# Mutating a nanobody against a Roadblock/LAMTOR2 domain

The target was a Roadblock/LAMTOR2 domain-containing protein from Nitrososphaerota.

Target sequence: MQRNLCDKIIKLDRNIRFVGIVNNRGEVIEGGFQQGIEPLLDETAEQQMYIQSLWNLTTLESYSDKLGKVRYSITEHDKVTLMTFPLGDGILCLSVTPRANVNRIRDRVMQTIKKKPTSRKKKK

Starting nanobody, numbered sequentially along the chain: QLQLVESGGGLVQAGGSMRLSCAASGTILLMRVGWHRQAPGKQRELVAKIGSAKPEYDDSVKGRFTISRDNTKNTVYLQMNSLKVEDTAVYYCAAWRSYSLENAYWGQGTQVTVSS

Folding the sequences together gives this model.
Amino acid sequence: MQRNLCDKIIKLDRNIRFVGIVNNRGEVIEGGFQQGIEPLLDETAEQQMYIQSLWNLTTLESYSDKLGKVRYSITEHDKVTLMTFPLGDGILCLSVTPRANVNRIRDRVMQTIKKKPTSRKKKK
Amino acid sequence: QLQLVESGGGLVQAGGSMRLSCAASGTILLMRVGWHRQAPGKQRELVAKIGSAKPEYDDSVKGRFTISRDNTKNTVYLQMNSLKVEDTAVYYCAAWRSYSLENAYWGQGTQVTVSS
Repeated sequence: MQRNLCDKIIKLDRNIRFVGIVNNRGEVIEGGFQQGIEPLLDETAEQQMYIQSLWNLTTLESYSDKLGKVRYSITEHDKVTLMTFPLGDGILCLSVTPRANVNRIRDRVMQTIKKKPTSRKKKK
Repeated sequence: QLQLVESGGGLVQAGGSMRLSCAASGTILLMRVGWHRQAPGKQRELVAKIGSAKPEYDDSVKGRFTISRDNTKNTVYLQMNSLKVEDTAVYYCAAWRSYSLENAYWGQGTQVTVSS
């Protein structure tokens, strides 16, 4: 199990407000808010939002035979952009500021989740 | 498995000051951290907590106690001023990631005794 995945992700960009791993029961098991960031929602509202995101992902993945796997989802609000990434047995959730480069952050997060090798393979 | 170790407790006269420290064995960057206390015969109660934003305090210590953290040293502090006899307790450092303390990490505690 990769420790501190959320610590890595929060450091990718200063516009990342929050990163969290949510299990299949809707519980945040890792992560938190960037330093200096005040949460916009209270804890009850945040938990309900995560449960809804899990349910939505389950529904969309029922179409995977026709549409392929869900790679990510993005919901843009005026005050925050929310991103959800499937993890198999849960989801990785981010919130970013309105000025964030959403595409760059998405790509960096996707690569971090995949744990692509950083070391060069030795060749003869 | 994060370990927390409190220090700085002891005996102090009423009206005095004391600073508690809590050293974490690993990163607390994204964790919520706090101090709880347990007086003899009473339940453990929240004193102060801090996450990413402003600290929160129990009403009984507002204006007298200040929680702070140094994420580069993985250390949490509690500055206690204008101490009262009723502040006498064992003080525990805690760190957690969830909305509740169910899976929090706890230190072993440090005794603070305020004499009149």

Every structure and every change in binding described here was predicted, not measured.

## CDR1 and CDR3 near target Glu43

Design 1 introduced p.Arg32Lys in CDR1 and was more likely to bind, by the model. The starting nanobody could not be placed reliably on the target, whereas the mutant docked with Lys32 in a salt bridge to target Glu43, on a helix. Both side chains are positive, so lysine's shorter reach or smaller tip may have suited the site. This became the parent sequence for further mutations.

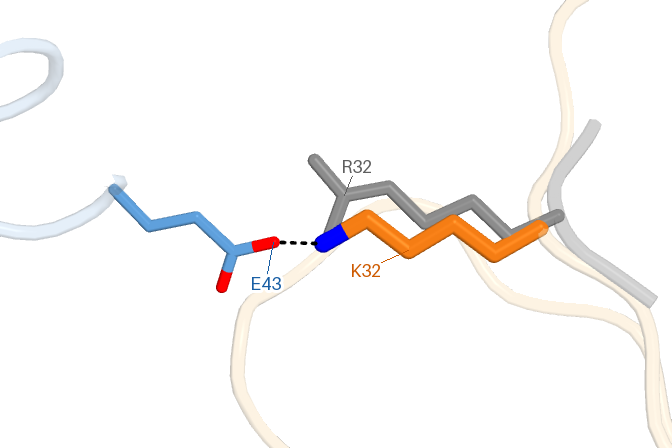
The p.Arg32Lys site beside target Glu43, with the old side chain gray, the new one orange and the target blue. In every panel, a dashed line is a polar contact in that particular model; a bond that most other predictions lack is treated as absent in the text.

Design 2, p.Ser98Gly in CDR3, left the predicted likelihood of binding about the same. Serine had made no consistent contact, and glycine only grazed target Val28. Binder Tyr99 gained a hydrogen bond to target Glu46 without evident benefit, and the mutation was not kept.

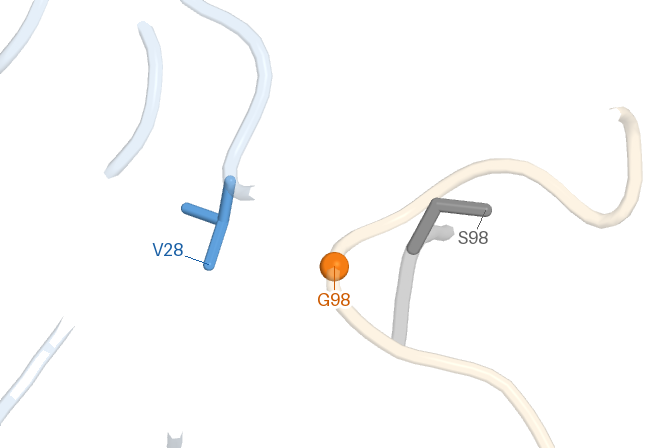
The p.Ser98Gly site with target Val28.

With p.Tyr99Phe in CDR3, design 3 was modelled as about as likely to bind as the parent sequence. Tyrosine had rested against target Glu43 and Gln47. Phenylalanine, which lacks the hydroxyl, also reached Val28, Glu46 and Tyr50 and made a backbone hydrogen bond to Glu43. Broader contact brought no clear advantage, so tyrosine stayed.

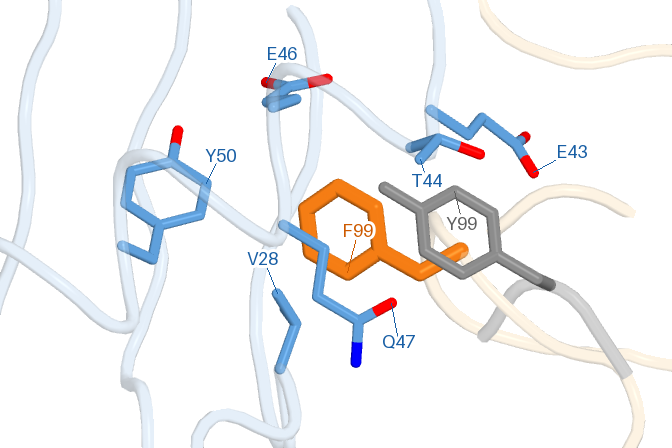
The p.Tyr99Phe site with target Val28, Glu43, Glu46, Gln47 and Tyr50.

## The CDRs along the target loop and its neighboring helices

Design 4 placed p.Ser52Asp in CDR2 and was far less likely to bind, by the model. Serine had lain against target Phe33, with a main-chain hydrogen bond to Gly36 and another hydrogen bond to the backbone of Ile37. The mutant had no reliable docking and was discarded. A larger, charged group may have been hard to accommodate so near the target's backbone.

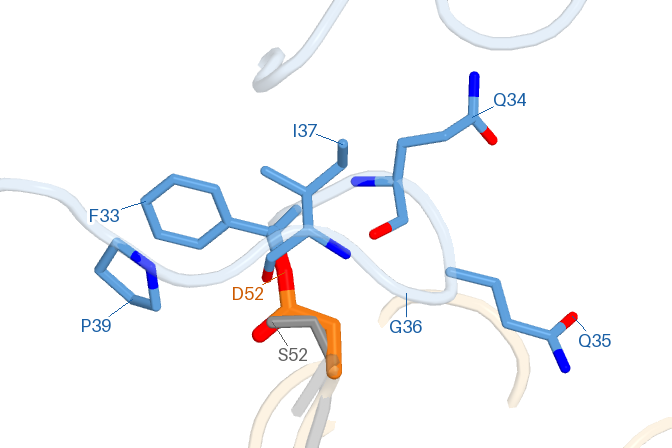
The p.Ser52Asp site with target Phe33, Gly36 and Ile37.

The CDR1 mutation p.Leu30Tyr made predicted binding far less likely in design 5. Leucine had nestled between Cys6, Asp7 and Ile10 of a target helix and Gly31 and Gly32 of the target loop. Tyrosine gave no convincing complex, perhaps because its rigid ring fitted that space poorly, and leucine was retained.

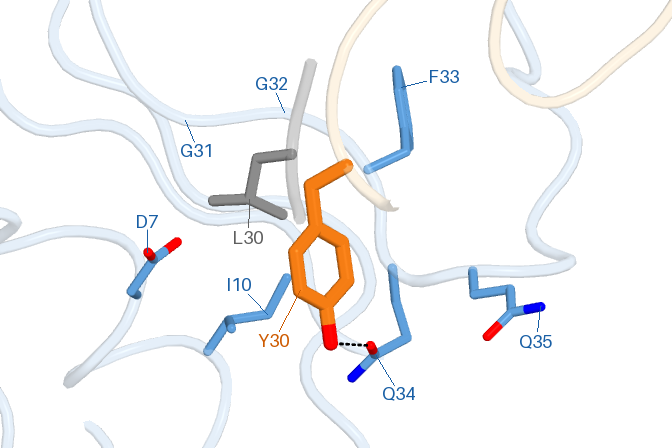
The p.Leu30Tyr site with target Asp7, Ile10, Gly31 and Gly32.

Design 6 carried p.Arg97Pro in CDR3, and the modelled chance of binding hardly moved. Arginine had leaned on target Ile29 and Glu30, while proline touched only Ile29. Proline was not adopted, but the result suggested that arginine's charge had contributed little, despite the nearby glutamate.

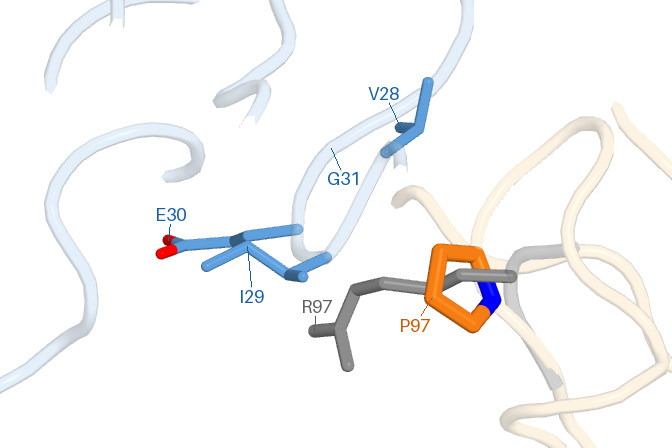
The p.Arg97Pro site with target Val28 through Gly31.

By the model, design 7, p.Ser52Asn, was far less likely to bind. Serine's hold on target Phe33, Gly36 and Ile37 gave way to an uncertain placement, and the mutation was dropped. Because asparagine is neutral, charge alone seemed unable to explain this position's sensitivity.

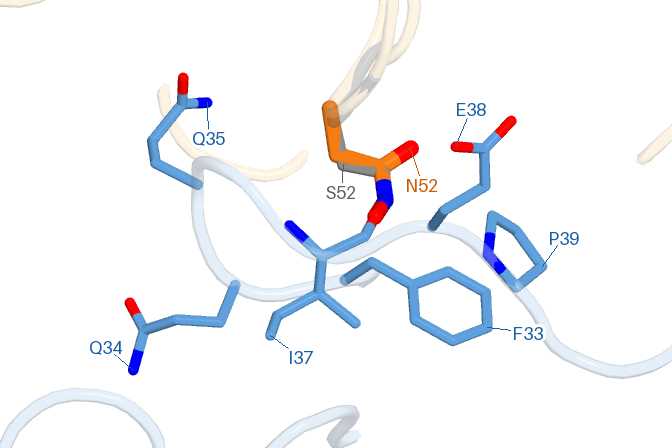
The p.Ser52Asn site with target Phe33, Gln35 and Ile37.

In design 8, p.Tyr99Ile made no appreciable difference to predicted binding. Isoleucine merely brushed target Glu43 and Gln47, where tyrosine had made fuller contact. An aromatic ring therefore appeared dispensable here, although the parent sequence kept it.

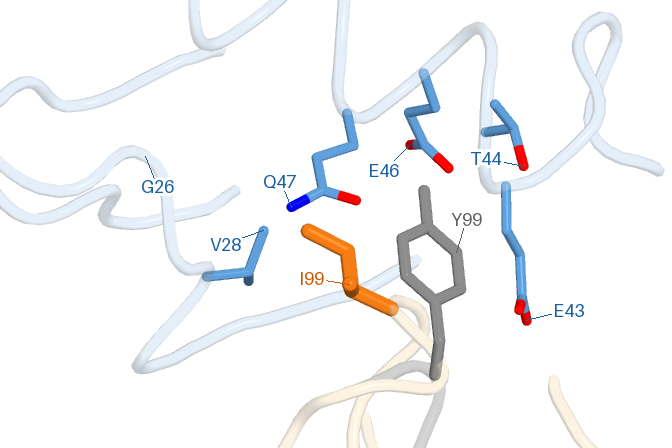
The p.Tyr99Ile site with target Val28, Glu43, Glu46 and Gln47.

Design 9, p.Ser52Met, was computed to be far less likely to bind and was set aside. No dependable arrangement replaced serine's contacts with the target loop. Methionine is longer and has no hydroxyl, so it plausibly suited this close, polar approach poorly.

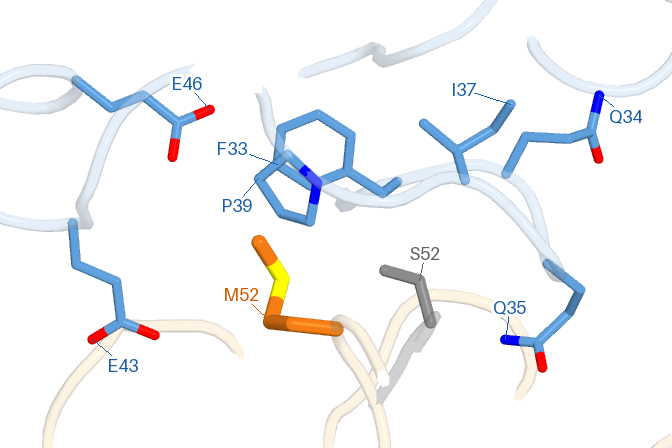
The p.Ser52Met variant laid onto the earlier pose, near target Phe33, Ile37 and Pro39.

For design 10, p.Leu30Asn, the modelled likelihood of binding fell sharply. Leucine had covered a patch including target Cys6 and Ile10, but the mutant found no trustworthy position and was rejected. Asparagine is branched like leucine, yet smaller and polar, and probably could not supply the same hydrophobic fit.

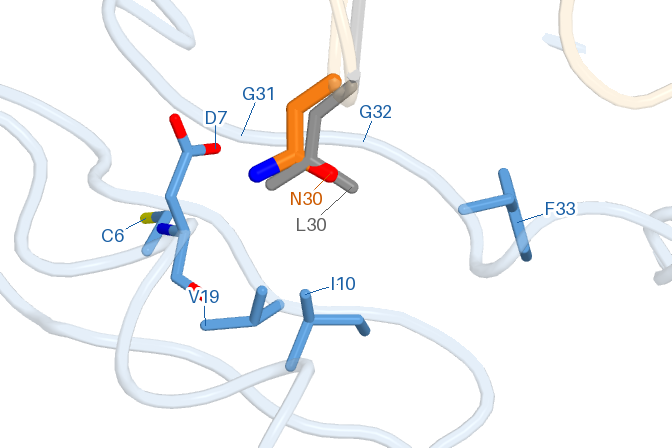
The p.Leu30Asn variant laid onto the earlier pose, near target Cys6, Asp7 and Ile10.

Design 11 introduced p.Arg97Tyr and was far more likely to bind, by the model. Where arginine had contacted target Ile29 and Glu30, tyrosine lay along Val28, Ile29, Glu30 and Gly31. Binder Thr27 also came against target Asp7. The flat ring may have covered the loop better than a flexible, charged chain. This design became the parent sequence, carrying p.Arg32Lys/p.Arg97Tyr.

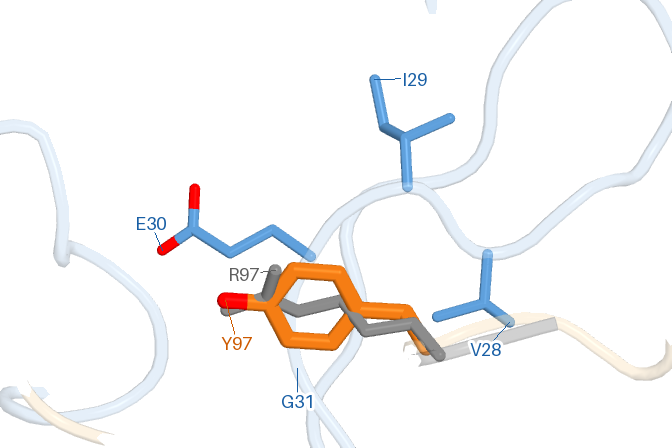
The p.Arg97Tyr site with target Val28, Ile29, Glu30 and Gly31.

## Binder positions 30 and 52 around target Phe33

Design 12 added p.Leu30Phe, which made binding far less likely in the prediction. In the new parent sequence, leucine sat against target Cys6, Ile10, Gly31 and Gly32. Phenylalanine left the docking unresolved and was not kept, suggesting that hydrophobicity was insufficient without a matching shape.

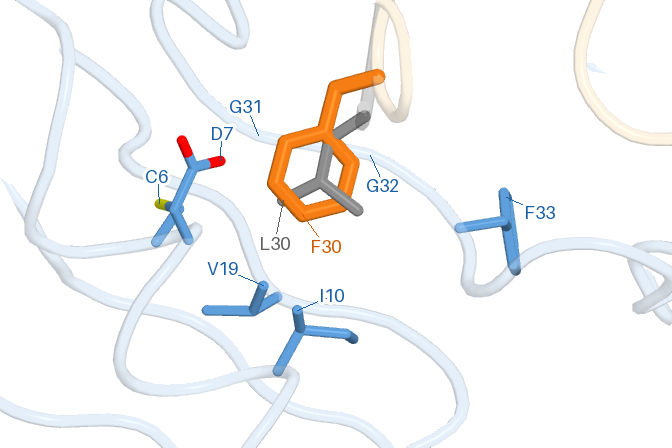
The p.Leu30Phe site with target Cys6, Ile10, Gly31 and Gly32.

With p.Leu30Met, design 13 was also far less likely to bind, by the model. Methionine is often a mild replacement for leucine, but here the fit between target helix and loop gave way to no reliable complex. Leucine stayed, and its branched shape seemed to matter as well as its size.

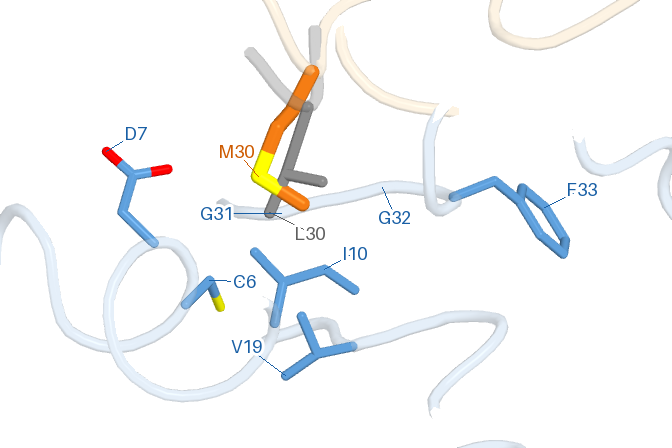
The p.Leu30Met site with target Cys6, Ile10, Val19 and Gly32.

Design 14 repeated p.Ser52Asn, now alongside Tyr97, and was predicted to be less likely to bind. This time the nanobody remained docked, and asparagine preserved serine's contacts with target Phe33, Gly36 and Ile37. However, binder Ala53 lost its contact with target Glu38, so the extra bulk may have shifted CDR2. Serine was retained.

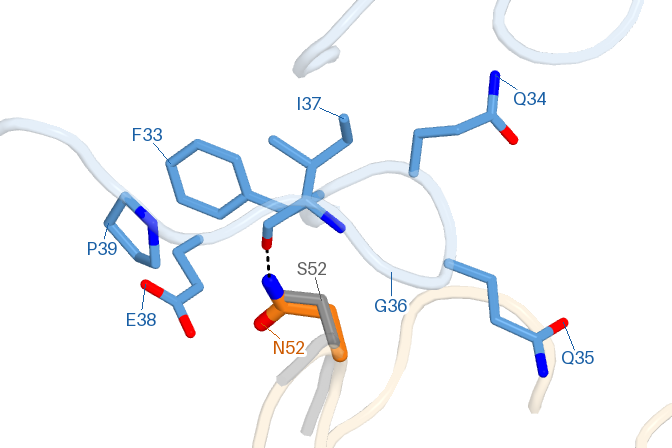
The p.Ser52Asn site with target Phe33, Gly36, Ile37 and Glu38.

The model rated design 15, p.Leu30His, far less likely to bind. Leucine's seat against target Cys6, Ile10 and the loop glycines was replaced by no credible placement. Histidine, a polar ring, was discarded, strengthening the inference that this site favored a branched aliphatic side chain.

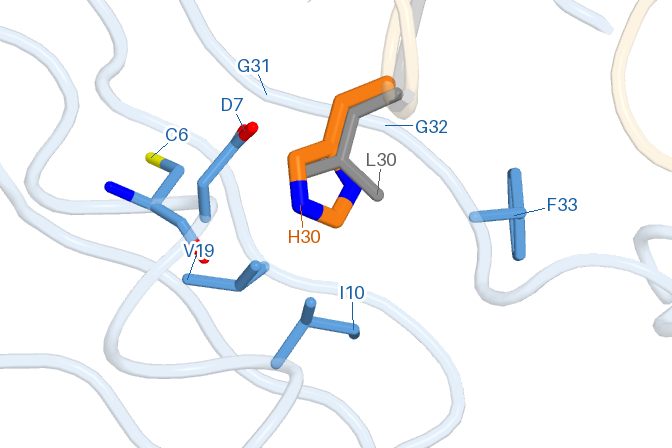
The p.Leu30His variant laid onto the earlier pose, near target Cys6, Ile10 and Gly31.

## CDR3 and CDR2 at either end of the target loop

Design 16 returned to p.Ser98Gly and was far more likely to bind, by the model. Serine had only skimmed target Val28, and glycine made similarly faint contact with Val28 and Glu43. Elsewhere, binder Thr27 and Leu29 lost their contacts with target Asp7, including a hydrogen bond from Thr27, and binder Glu102 approached the like-charged target Glu27.

These contacts did not explain the gain. Glycine's backbone freedom may have helped CDR3 settle once Tyr97 was present, since the same mutation had been neutral beside Arg97. It was carried into the parent sequence.

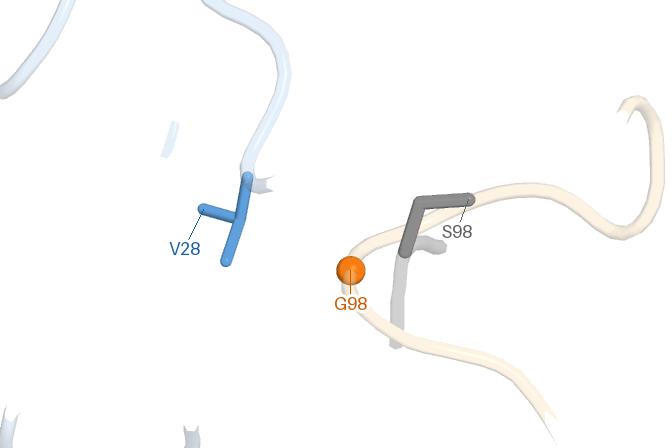
The p.Ser98Gly site beside target Val28.

In design 17, p.Tyr97Val lowered the predicted likelihood of binding. Tyrosine had covered target Ile29, Glu30 and Gly31, whereas valine met Val28, Ile29 and Glu30. Binder Gly51 lost its backbone hydrogen bond to target Gln35, and separating binder Glu102 from target Glu27 did not compensate. Reaching Gly31, which arginine and proline had also failed to do, may have been part of tyrosine's advantage. Tyrosine stayed.

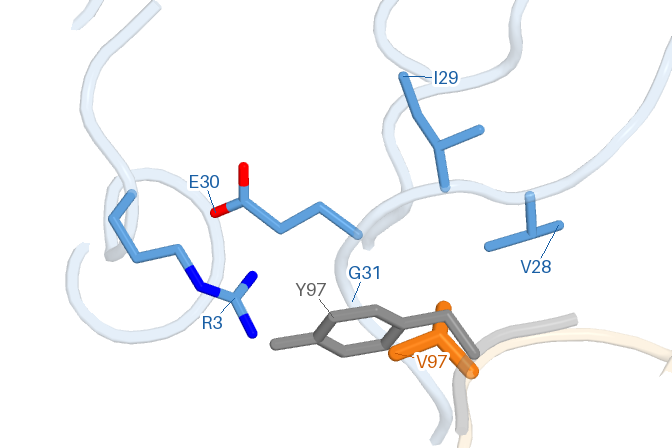
The p.Tyr97Val site with target Arg3 and Val28 through Gly31.

Design 18 revisited p.Ser52Asp and was less likely to bind than the parent sequence, by the model. Aspartate touched target Phe33 and Pro39 but lost serine's hydrogen bonds to Gly36 and Ile37, and its negative charge lay near target Glu43. The bond from binder Gly51 to target Gln35 also disappeared. Lost hydrogen bonds and repulsion probably both contributed, and the mutation was not kept.

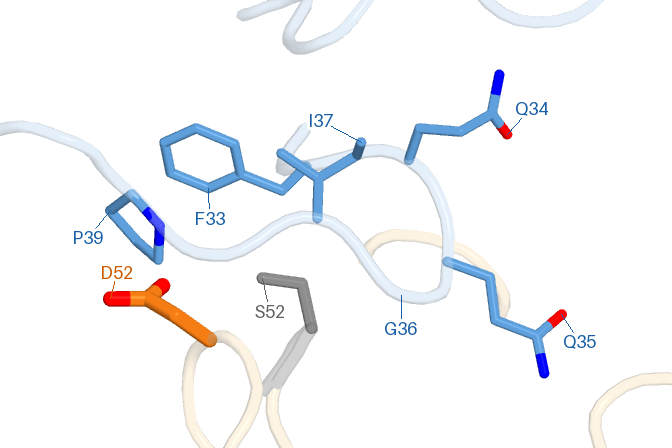
The p.Ser52Asp site with target Phe33, Gln35, Gly36, Ile37 and Pro39.

## The whole interface

The best overall was design 16, p.Arg32Lys/p.Arg97Tyr/p.Ser98Gly. It had a confidently predicted interface and was far more likely to bind than the starting nanobody, by the model.

Final sequence: QLQLVESGGGLVQAGGSMRLSCAASGTILLMKVGWHRQAPGKQRELVAKIGSAKPEYDDSVKGRFTISRDNTKNTVYLQMNSLKVEDTAVYYCAAWYGYSLENAYWGQGTQVTVSS

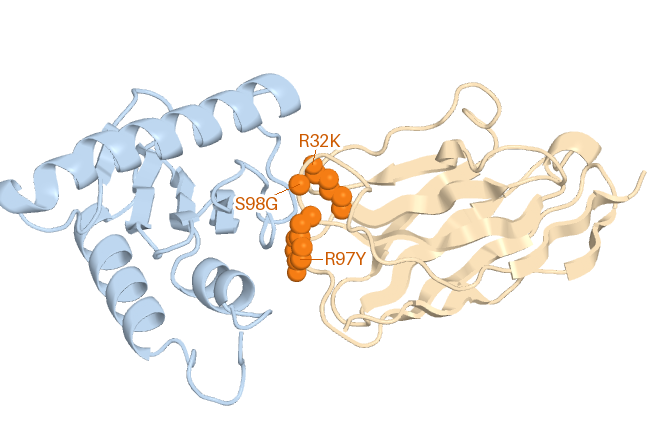
The final complex, with the target pale blue, the binder pale orange and the side chains that differ from the start as orange spheres.

The predictions favored a binder that followed the target loop from Val28 to Glu38 and engaged the helices beside it. In CDR1, that meant leucine at position 30, against target Cys6, Ile10 and the loop glycines, and lysine at 32, paired with target Glu43. In CDR2, it meant a small serine at 52, hydrogen-bonded to the target backbone. Binder Leu29, Gly51 and framework Asn71 added hydrogen bonds to target Gln35, although those positions were never varied.

In CDR3, the predictions favored tyrosine at 97 to cover target Ile29 through Gly31, together with glycine at 98, which helped only once that tyrosine was in place. Position 99 was more forgiving, accepting phenylalanine or isoleucine in an earlier parent sequence. The changes to avoid, by the model, were aromatic, polar or unbranched replacements for Leu30, larger or negatively charged residues at 52, and shortening Tyr97 to valine.